# Recognition of an ADF-H domain by a nanobody

A surface that mixes charged and nonpolar groups poses a difficult problem, because a binder must cover the greasy parts while compensating any polar group it strips of water. The site on this ADF-H domain-containing protein was of that kind, with acidic, basic and hydrophobic side chains spread over helices, strands and loops. All structures and binding outcomes here were computed, and none was measured in an assay.

Target: MASGVAVDDVCGKEFTVLVRSTPRKYRAIIFKLSDDLSSVCVEKTLPSSNITKCTAQEDWKKFVSELPQNDCRFAVYDFEYQTSEGVSKNRIIFVLWSPESAKIKSKMLYSSSREALVQKLNGVQKEIQATDQDEIEFHNVYQQVVASATHK

Starting nanobody: QVQLQESGGGLVQAGESLRLSCAASGGASSIYTMGWFRQAPGKEREFVASIRRRKTIQYAMDFVKGRFTISRDNSKNTLYLQMNSLKPEDTAVYYCAATTSSKLAFTPEQYDYWGQGTQVTVSS

Predicted structure:
């Protein structure tokens, strides 16, 4: 284990719901360290919505609005996009949100706990890290996700 | 090959100041993050502070807050640590470290390149 922080079994269970639900139940799952910093747990889930007419960018902005400005979080996000031919595709991405204004101990614990959580999330296709609004901005994340899909 | 060389360590009295320097050479343009670690006798190497190349943002442990200032001169590929109001507890070997990864780095294992260290001794 990289940090000695445990991963609550609910993290894997909720991730399985995200990956296997048809139709999709969750757009995202947000994880946090427990208050005593001993484990990673699920903070909230964000529903996949079939009734919104939002663009991928608008959905992303809604997700980002759920992230605290002054603390770290992990998340998984069902990143959907369309090819130039109109074919819908998705990639399940993992997000480390480590904002510059978070406490240094939080930044260190999230950074060192990242691997342990990802190991429990069988099916993550891309990992991203963001420390500010520029790095979490939709276009930057989109390019990373699309680039990884074409890299082998 | 990236090489790091620290300088500026020494013996000082409590309350005095020192400035550490770390010159990077041998491909230094590829460095993303530079940082300082320290190791007191019988203790593990611990993170002090770091600065990312394309950001003004600095990461610093609470124990140095208000006393130490990290800075980086990209034109000289040199990292500095200004250490004010020194205390006997600051006695350690100080190491310069660097990585070419943009991933956040706070542990020794996350840094690719290391200097040989410079001793700082603070007497009361």
């Amino acid at each position: 284990m990289a940090s000695g922080v445990a991963v609550d079994d609910v993290c894997g269970k909720e991730f399985t719901v995200l990956v296997r639900s048809t139709p999709r139940k969750y757009r995202a799952i947000i994880f946090k360290l427990s208050d005593d910093l001993s484990s990673v747990c699920v903070e909230k889930t964000l529903p996949s919505s079939n009734i919104t007419k939002c663009t991928a960018q608008e959905d992303w902005k809604k997700f980002v609005s759920e992230l605290p400005q002054n603390d770290c979080r992990f998340a998984v996000y069902d990143f959907e996009y369309q090819t130039s031919e109109g074919v819908s595709k998705n990639r399940i991405i993992f997000v480390l949100w480590s904002p510059e204004s978070a406490k240094i101990k939080s930044k260190m614990l999230y950074s060192s706990s990242r691997e342990a959580l990802v190991q429990k999330l069988n099916g993550v296709q891309k990992e991203i890290q963001a420390t500010d609004q520029d790095e979490i901005e939709f276009h930057n994340v989109y390019q990373q996700v699309v680039a990884s899909a074409t890299h082998k | 090959q990236v090489q790091l060389q620290e300088s500026g360590g020494g013996l000082v009295q409590a309350g005095e100041s020192l400035r550490l320097s770390c010159a990077a050479s041998g491909g230094a343009s590829s460095i993303y993050t530079m940082g300082w670690f320290r190791q007191a006798p019988g203790k593990e190497r611990e993170f002090v502070a770091s600065i990312r190349r394309r950001k003004t943002i600095q990461y610093a442990m609470d124990f140095v807050k208000g006393r130490f200032t990290i800075s980086r001169d990209n034109s000289k590929n040199t990292l500095y640590l200004q250490m004010n109001s020194l205390k006997p507890e600051d006695t350690a070997v100080y190491y310069c470290a660097a990585t070419t990864s943009s991933k956040l780095a706070f542990t020794p294992e996350q840094y690719d390149y290391w200097g040989q260290g410079t001793q700082v001794t603070v007497s009361s």

Numbering runs sequentially along each chain, without an antibody scheme. Every substitution was made in the nanobody, and each variant was compared with its parent, the best design up to that point.

## Phenylalanine at 104

Phenylalanine in place of Leu104 ranked far worse. This CDR3 leucine had rested against the target's Gln129 and Thr131, its backbone hydrogen-bonded to Gln129. The variant could not be docked reliably, perhaps because a rigid ring did not fit there.

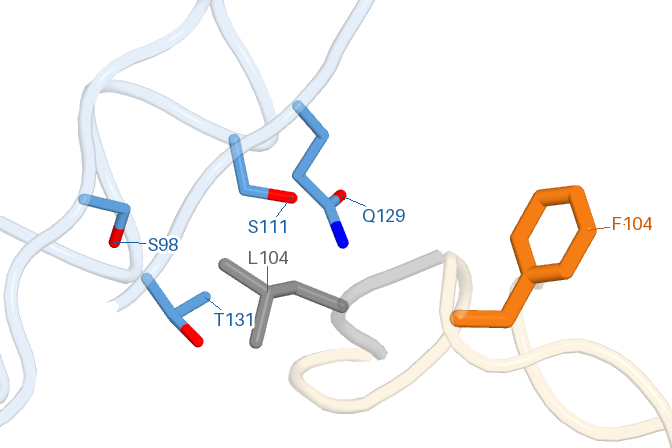
Phenylalanine (orange) in place of Leu104 (gray), overlaid on the parent's pose, with the target's Ser98, Ser111, Gln129 and Thr131 (blue). Throughout, dashed lines are the polar contacts of just the one model drawn; the discussion ignores those that don't recur across predictions.

## Phenylalanine at 29

With phenylalanine in place of Ser29, binding was predicted to weaken greatly, and no dependable complex emerged. The CDR1 serine had made no lasting contact with the target, so the contacts left this result unexplained.

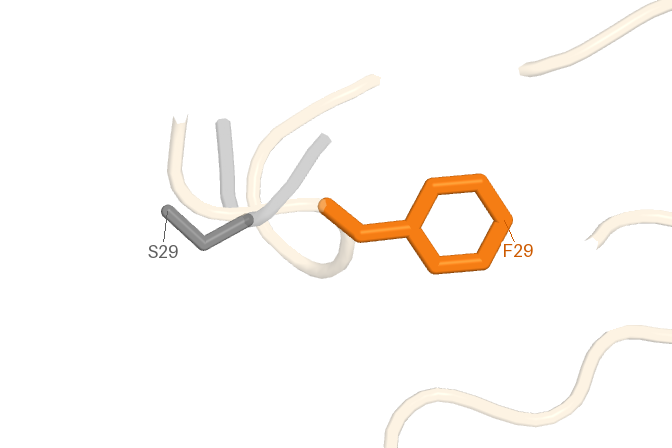
Phenylalanine in place of Ser29, with no target residue near enough to draw.

## Tyrosine at 55

Tyrosine in place of Lys55 ranked far below the parent. The CDR2 lysine had formed salt bridges with the target's Asp132 and Glu135. A neutral ring could not offset those carboxylates, which may be why the binding geometry became uncertain.

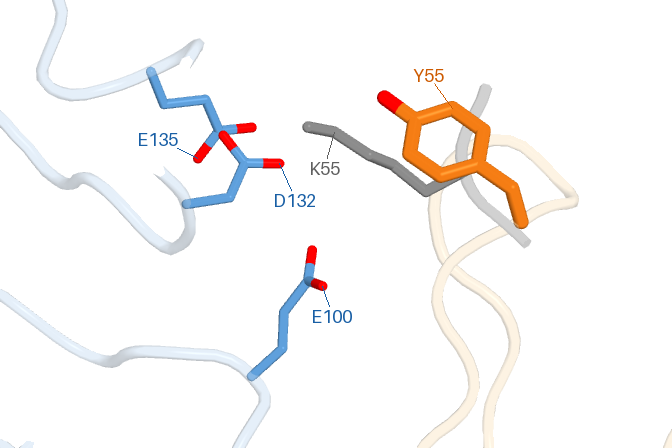
Tyrosine in place of Lys55, overlaid on the parent's pose, with the target's Glu100, Asp132 and Glu135.

## Aspartate at 32

Aspartate in place of Tyr32 was predicted to weaken binding. Neither residue touched the target steadily from CDR1, but CDR2 rearranged: Arg54 took over from Lys55 at the target's Asp132 and Glu135, and Ile57 left the target's Glu100. The added negative charge may have disturbed this acid-facing loop.

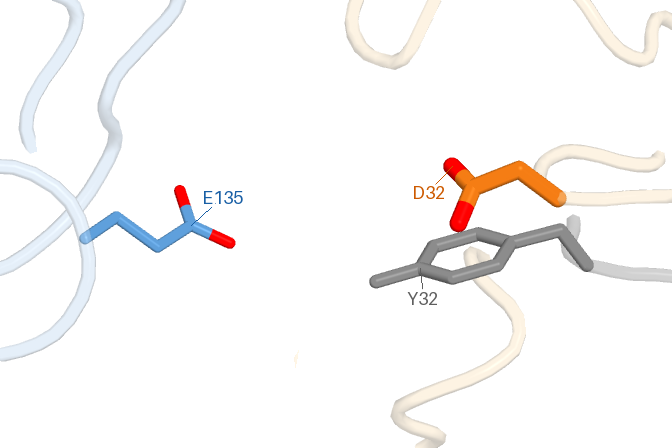
Aspartate in place of Tyr32, with the target's Glu135.

## Tyrosine at 52

The variant with tyrosine in place of Arg52 ranked much worse. The CDR2 arginine had been ion-paired with the target's Glu135, which tyrosine only grazed. The nanobody's Tyr59 and Leu104 also lost packing, suggesting that the salt bridge helped seat the wider interface.

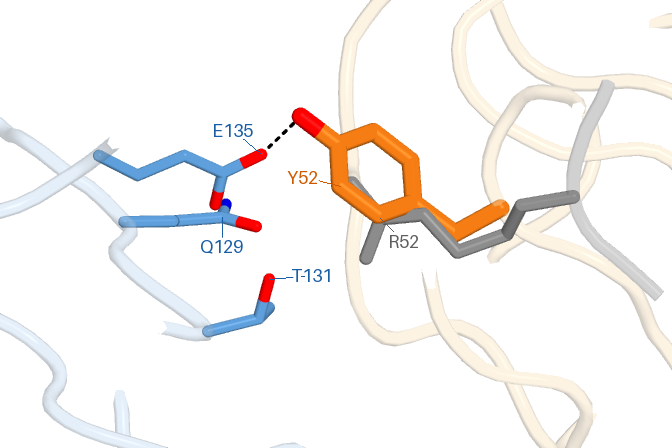
Tyrosine in place of Arg52, with the target's Gln129, Thr131 and Glu135.

## Alanine at 52, tyrosine at 55, proline at 102, asparagine at 106

Together, alanine in place of Arg52, tyrosine in place of Lys55, proline in place of Ser102 and asparagine in place of Phe106 ranked far worse. No credible arrangement was found. CDR2 had lost its salt-bridging residues, and CDR3 a ring that lay on a target helix, although Tyr55 had been very damaging even alone.

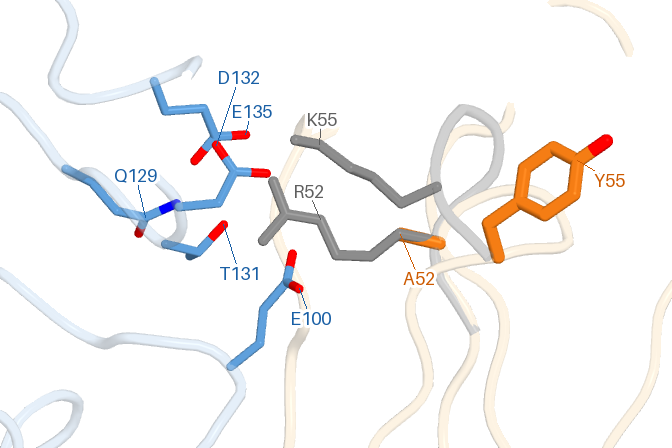
Alanine and tyrosine in place of Arg52 and Lys55, overlaid on the parent's pose, with the target's Glu100, Asp132 and Glu135.

## Phenylalanine at 103

Phenylalanine in place of Lys103 was predicted to strengthen binding, and this variant became the parent. The CDR3 lysine had sat near the target's similarly charged Arg114. The ring instead lay against Arg114 and the target's strand residues Glu127, Ile128 and Gln129, probably trading repulsion for buried surface. The nanobody's Arg52 also gained a hydrogen bond to the target's Thr131.

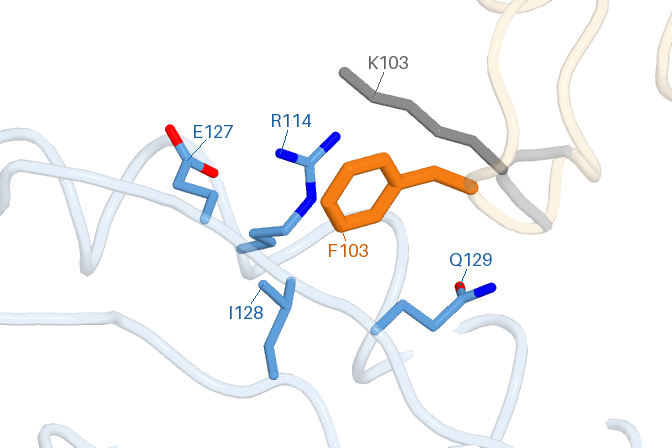
Phenylalanine in place of Lys103, with the target's Arg114, Glu127, Ile128 and Gln129.

## Glycine at 59

Glycine in place of Tyr59 ranked far worse. The CDR2 tyrosine had leaned on the target's Lys107, whereas glycine merely brushed the target's Ile104. Removing the ring presumably uncovered the helix and may have loosened CDR2.

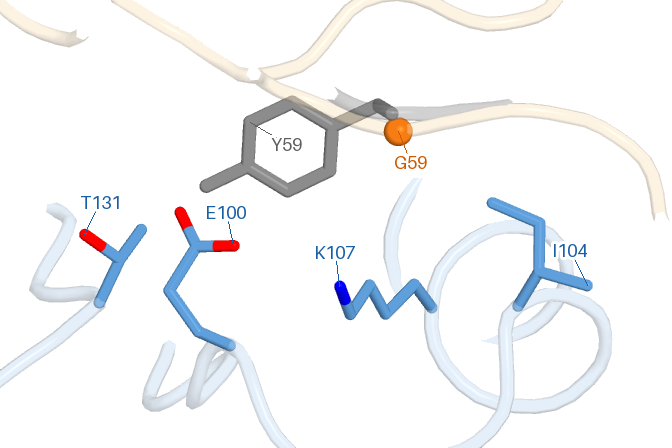
Glycine in place of Tyr59, with the target's Glu100, Ile104 and Lys107.

## Arginine at 55, proline at 102, tryptophan at 103, lysine at 104

Arginine in place of Lys55, proline in place of Ser102, tryptophan in place of Phe103 and lysine in place of Leu104 were jointly predicted to weaken binding severely. The complex was too uncertain to interpret. Proline lacks an amide hydrogen and could have disrupted backbone bonding to the target's Gln129, while lysine put charge at a packing position. Neither effect was isolated.

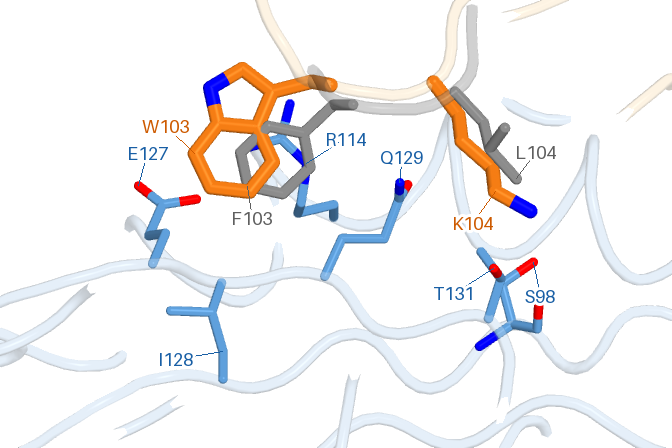
Tryptophan and lysine in place of Phe103 and Leu104, overlaid on the parent's pose, with the target's Arg114, Gln129 and Thr131.

## Histidine at 52

With histidine in place of Arg52, the design ranked worse. The hydrogen bond to the target's Thr131 and the salt bridge to Glu135 disappeared. Shorter and mostly neutral, histidine apparently lacked arginine's reach and charge.

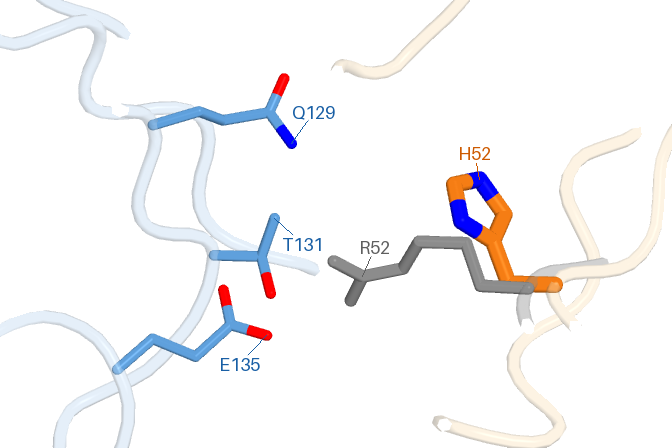
Histidine in place of Arg52, with the target's Gln129, Thr131 and Glu135.

## Asparagine at 55, alanine at 59, tyrosine at 104, isoleucine at 106

A variant with asparagine in place of Lys55, alanine in place of Tyr59, tyrosine in place of Leu104 and isoleucine in place of Phe106 ranked much worse. Its placement remained unresolved. It gave up the charge facing the target's Glu135 and the rings against Lys107, so several causes were plausible.

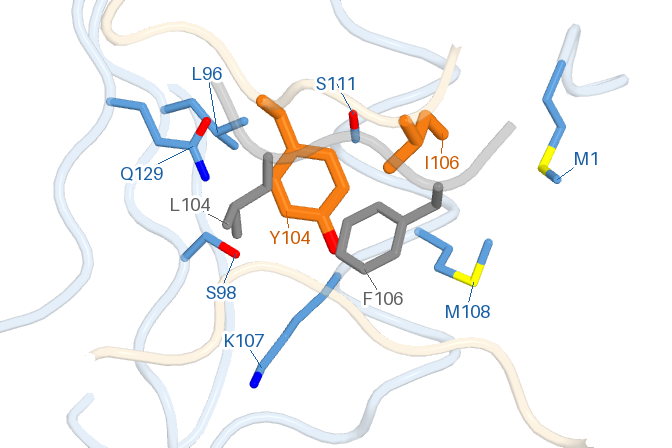
Tyrosine and isoleucine in place of Leu104 and Phe106, with the target's Lys107, Met108, Ser111 and Gln129.

## Phenylalanine at 52, proline at 59, tyrosine at 103, glycine at 104

Combining phenylalanine in place of Arg52, proline in place of Tyr59, tyrosine in place of Phe103 and glycine in place of Leu104 was predicted to weaken binding greatly. No trustworthy model resulted. The side chains that had engaged the target's Glu135, Lys107 and Thr131 were gone, so Tyr103 could not be judged separately.

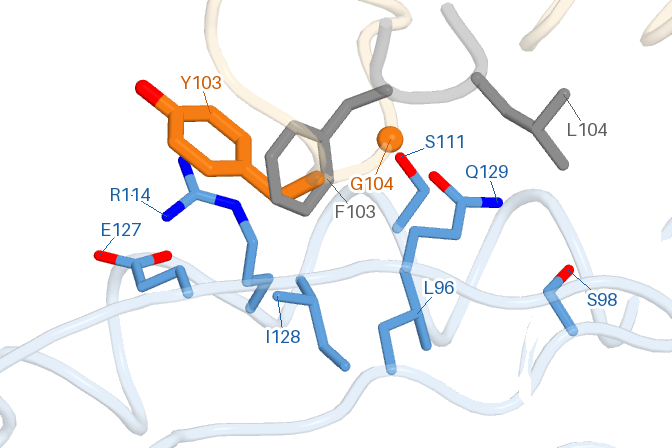
Tyrosine and glycine in place of Phe103 and Leu104, with the target's Arg114, Gln129 and Thr131.

## Serine at 57

Serine in place of Ile57 ranked better and was carried forward. In CDR2, isoleucine had pressed a hydrocarbon against the target's Glu100, whereas serine hydrogen-bonded to it. The nanobody's Arg52 gained a salt bridge and Tyr59 a hydrogen bond to the same glutamate, suggesting that the smaller residue made room for polar partners.

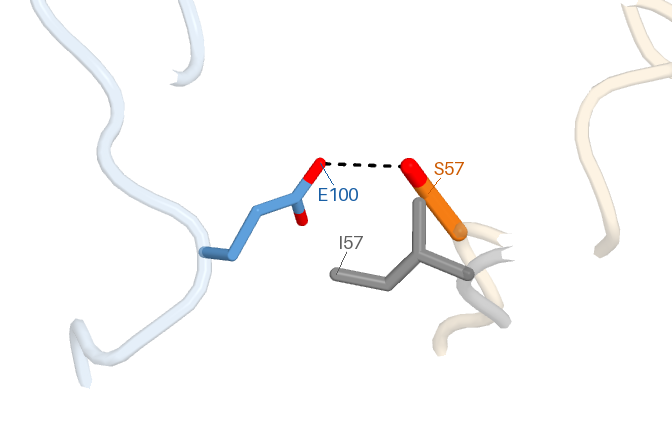
Serine in place of Ile57, with the target's Glu100.

## Asparagine at 32 and 102, alanine at 57, isoleucine at 58

Asparagine in place of Tyr32, alanine in place of Ser57, isoleucine in place of Gln58 and asparagine in place of Ser102 left the ranking about level, and the parent was retained. Asn102 preserved the backbone bond to the target's Gln129, but residues 52, 57 and 59 lost their hold on the target's Glu100. Either that network mattered less than small size at 57, or other substitutions compensated.

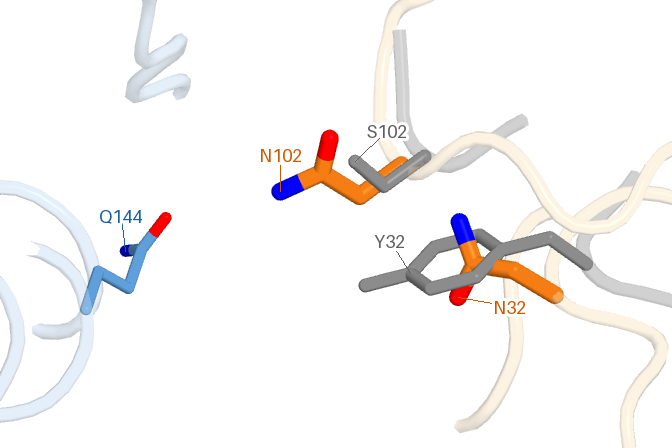
Asparagines in place of Ser102 and Tyr32, with the target's Gln144.

## Glutamine at 33, lysine at 54, glycine at 102, tryptophan at 103

Glutamine in place of Thr33, lysine in place of Arg54, glycine in place of Ser102 and tryptophan in place of Phe103 were together predicted to strengthen binding, giving a new parent. Tryptophan kept phenylalanine's contacts and also reached the target's Leu96. Gly102 retained the backbone bond to the target's Gln129, and Tyr32 gained a hydrogen bond there, while Arg52 released the target's Glu100. Residues 33 and 54 made no persistent contact. The larger ring was a plausible contributor, but was not tested alone.

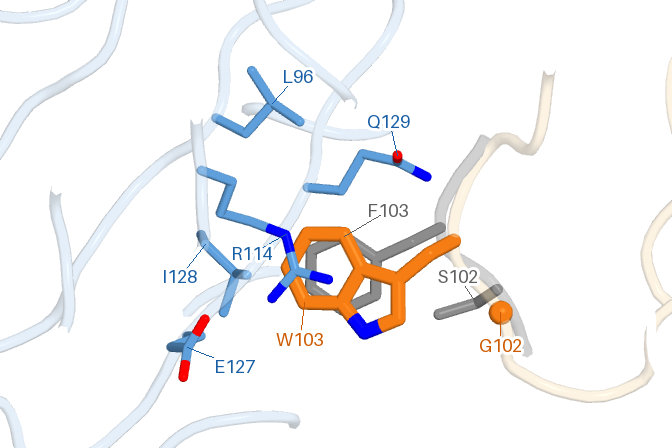
Tryptophan and glycine in place of Phe103 and Ser102, with the target's Leu96, Arg114, Glu127, Ile128 and Gln129.

## Leucine at 106

Leucine in place of Phe106 ranked worse. It still met the target's Ile104, Lys107 and Met108 but no longer reached Ser111. The broader ring seemed to cover this helix more completely.

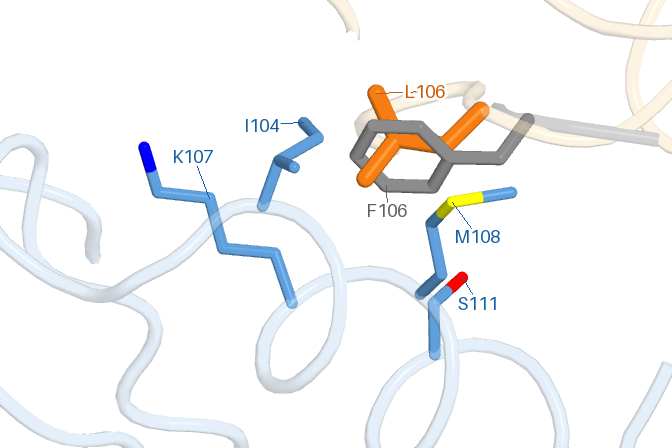
Leucine in place of Phe106, with the target's Ile104, Lys107, Met108 and Ser111.

## Arginine at 55

With arginine in place of Lys55, predicted binding was essentially unchanged, and the parent stood. The salt bridges to the target's Asp132 and Glu135 persisted, implying that either long cation served.

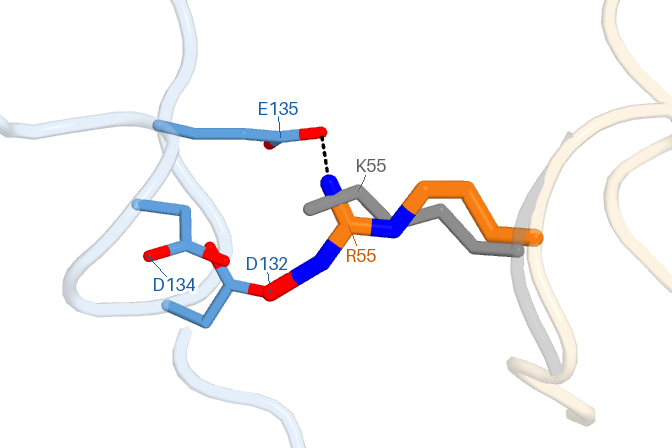
Arginine in place of Lys55, with the target's Asp132, Asp134 and Glu135.

## What the target asked of a binder

The best design carried Gln33, Lys54, Ser57, Gly102 and Trp103. It ranked far better than the starting nanobody, and its interface was predicted with confidence.

Final nanobody: QVQLQESGGGLVQAGESLRLSCAASGGASSIYQMGWFRQAPGKEREFVASIRRKKTSQYAMDFVKGRFTISRDNSKNTLYLQMNSLKPEDTAVYYCAATTSGWLAFTPEQYDYWGQGTQVTVSS

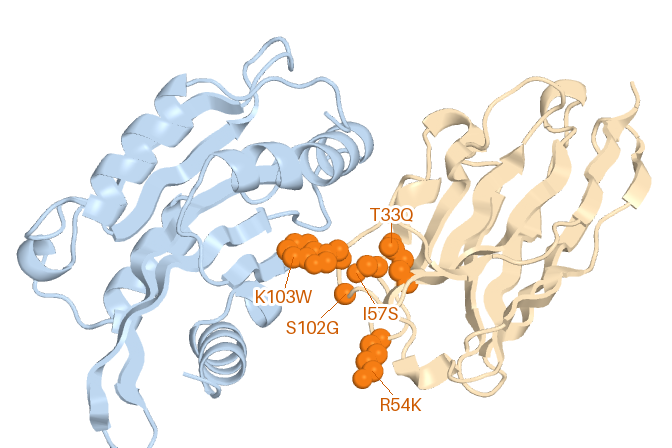
The final complex, with the target pale blue, the nanobody pale orange and the side chains that differ from the start as orange spheres.

In CDR2, the predictions favored arginine at 52 and lysine or arginine at 55, facing the target's acidic patch at Asp132 and Glu135. They also favored a small residue such as serine at 57, beside the target's Glu100, and tyrosine at 59, against Lys107.

In CDR3, they favored an aromatic ring at 103 beside the target's Arg114, leucine at 104 against Gln129, and phenylalanine at 106 across the helix from Ile104 to Ser111. Position 102 bonded through its backbone and accepted serine, asparagine or glycine.

The predictions argued against neutral residues at 52 or 55, lysine at 103, a ring at 104, smaller side chains at 59 or 106, and, in CDR1, phenylalanine at 29 or aspartate at 32.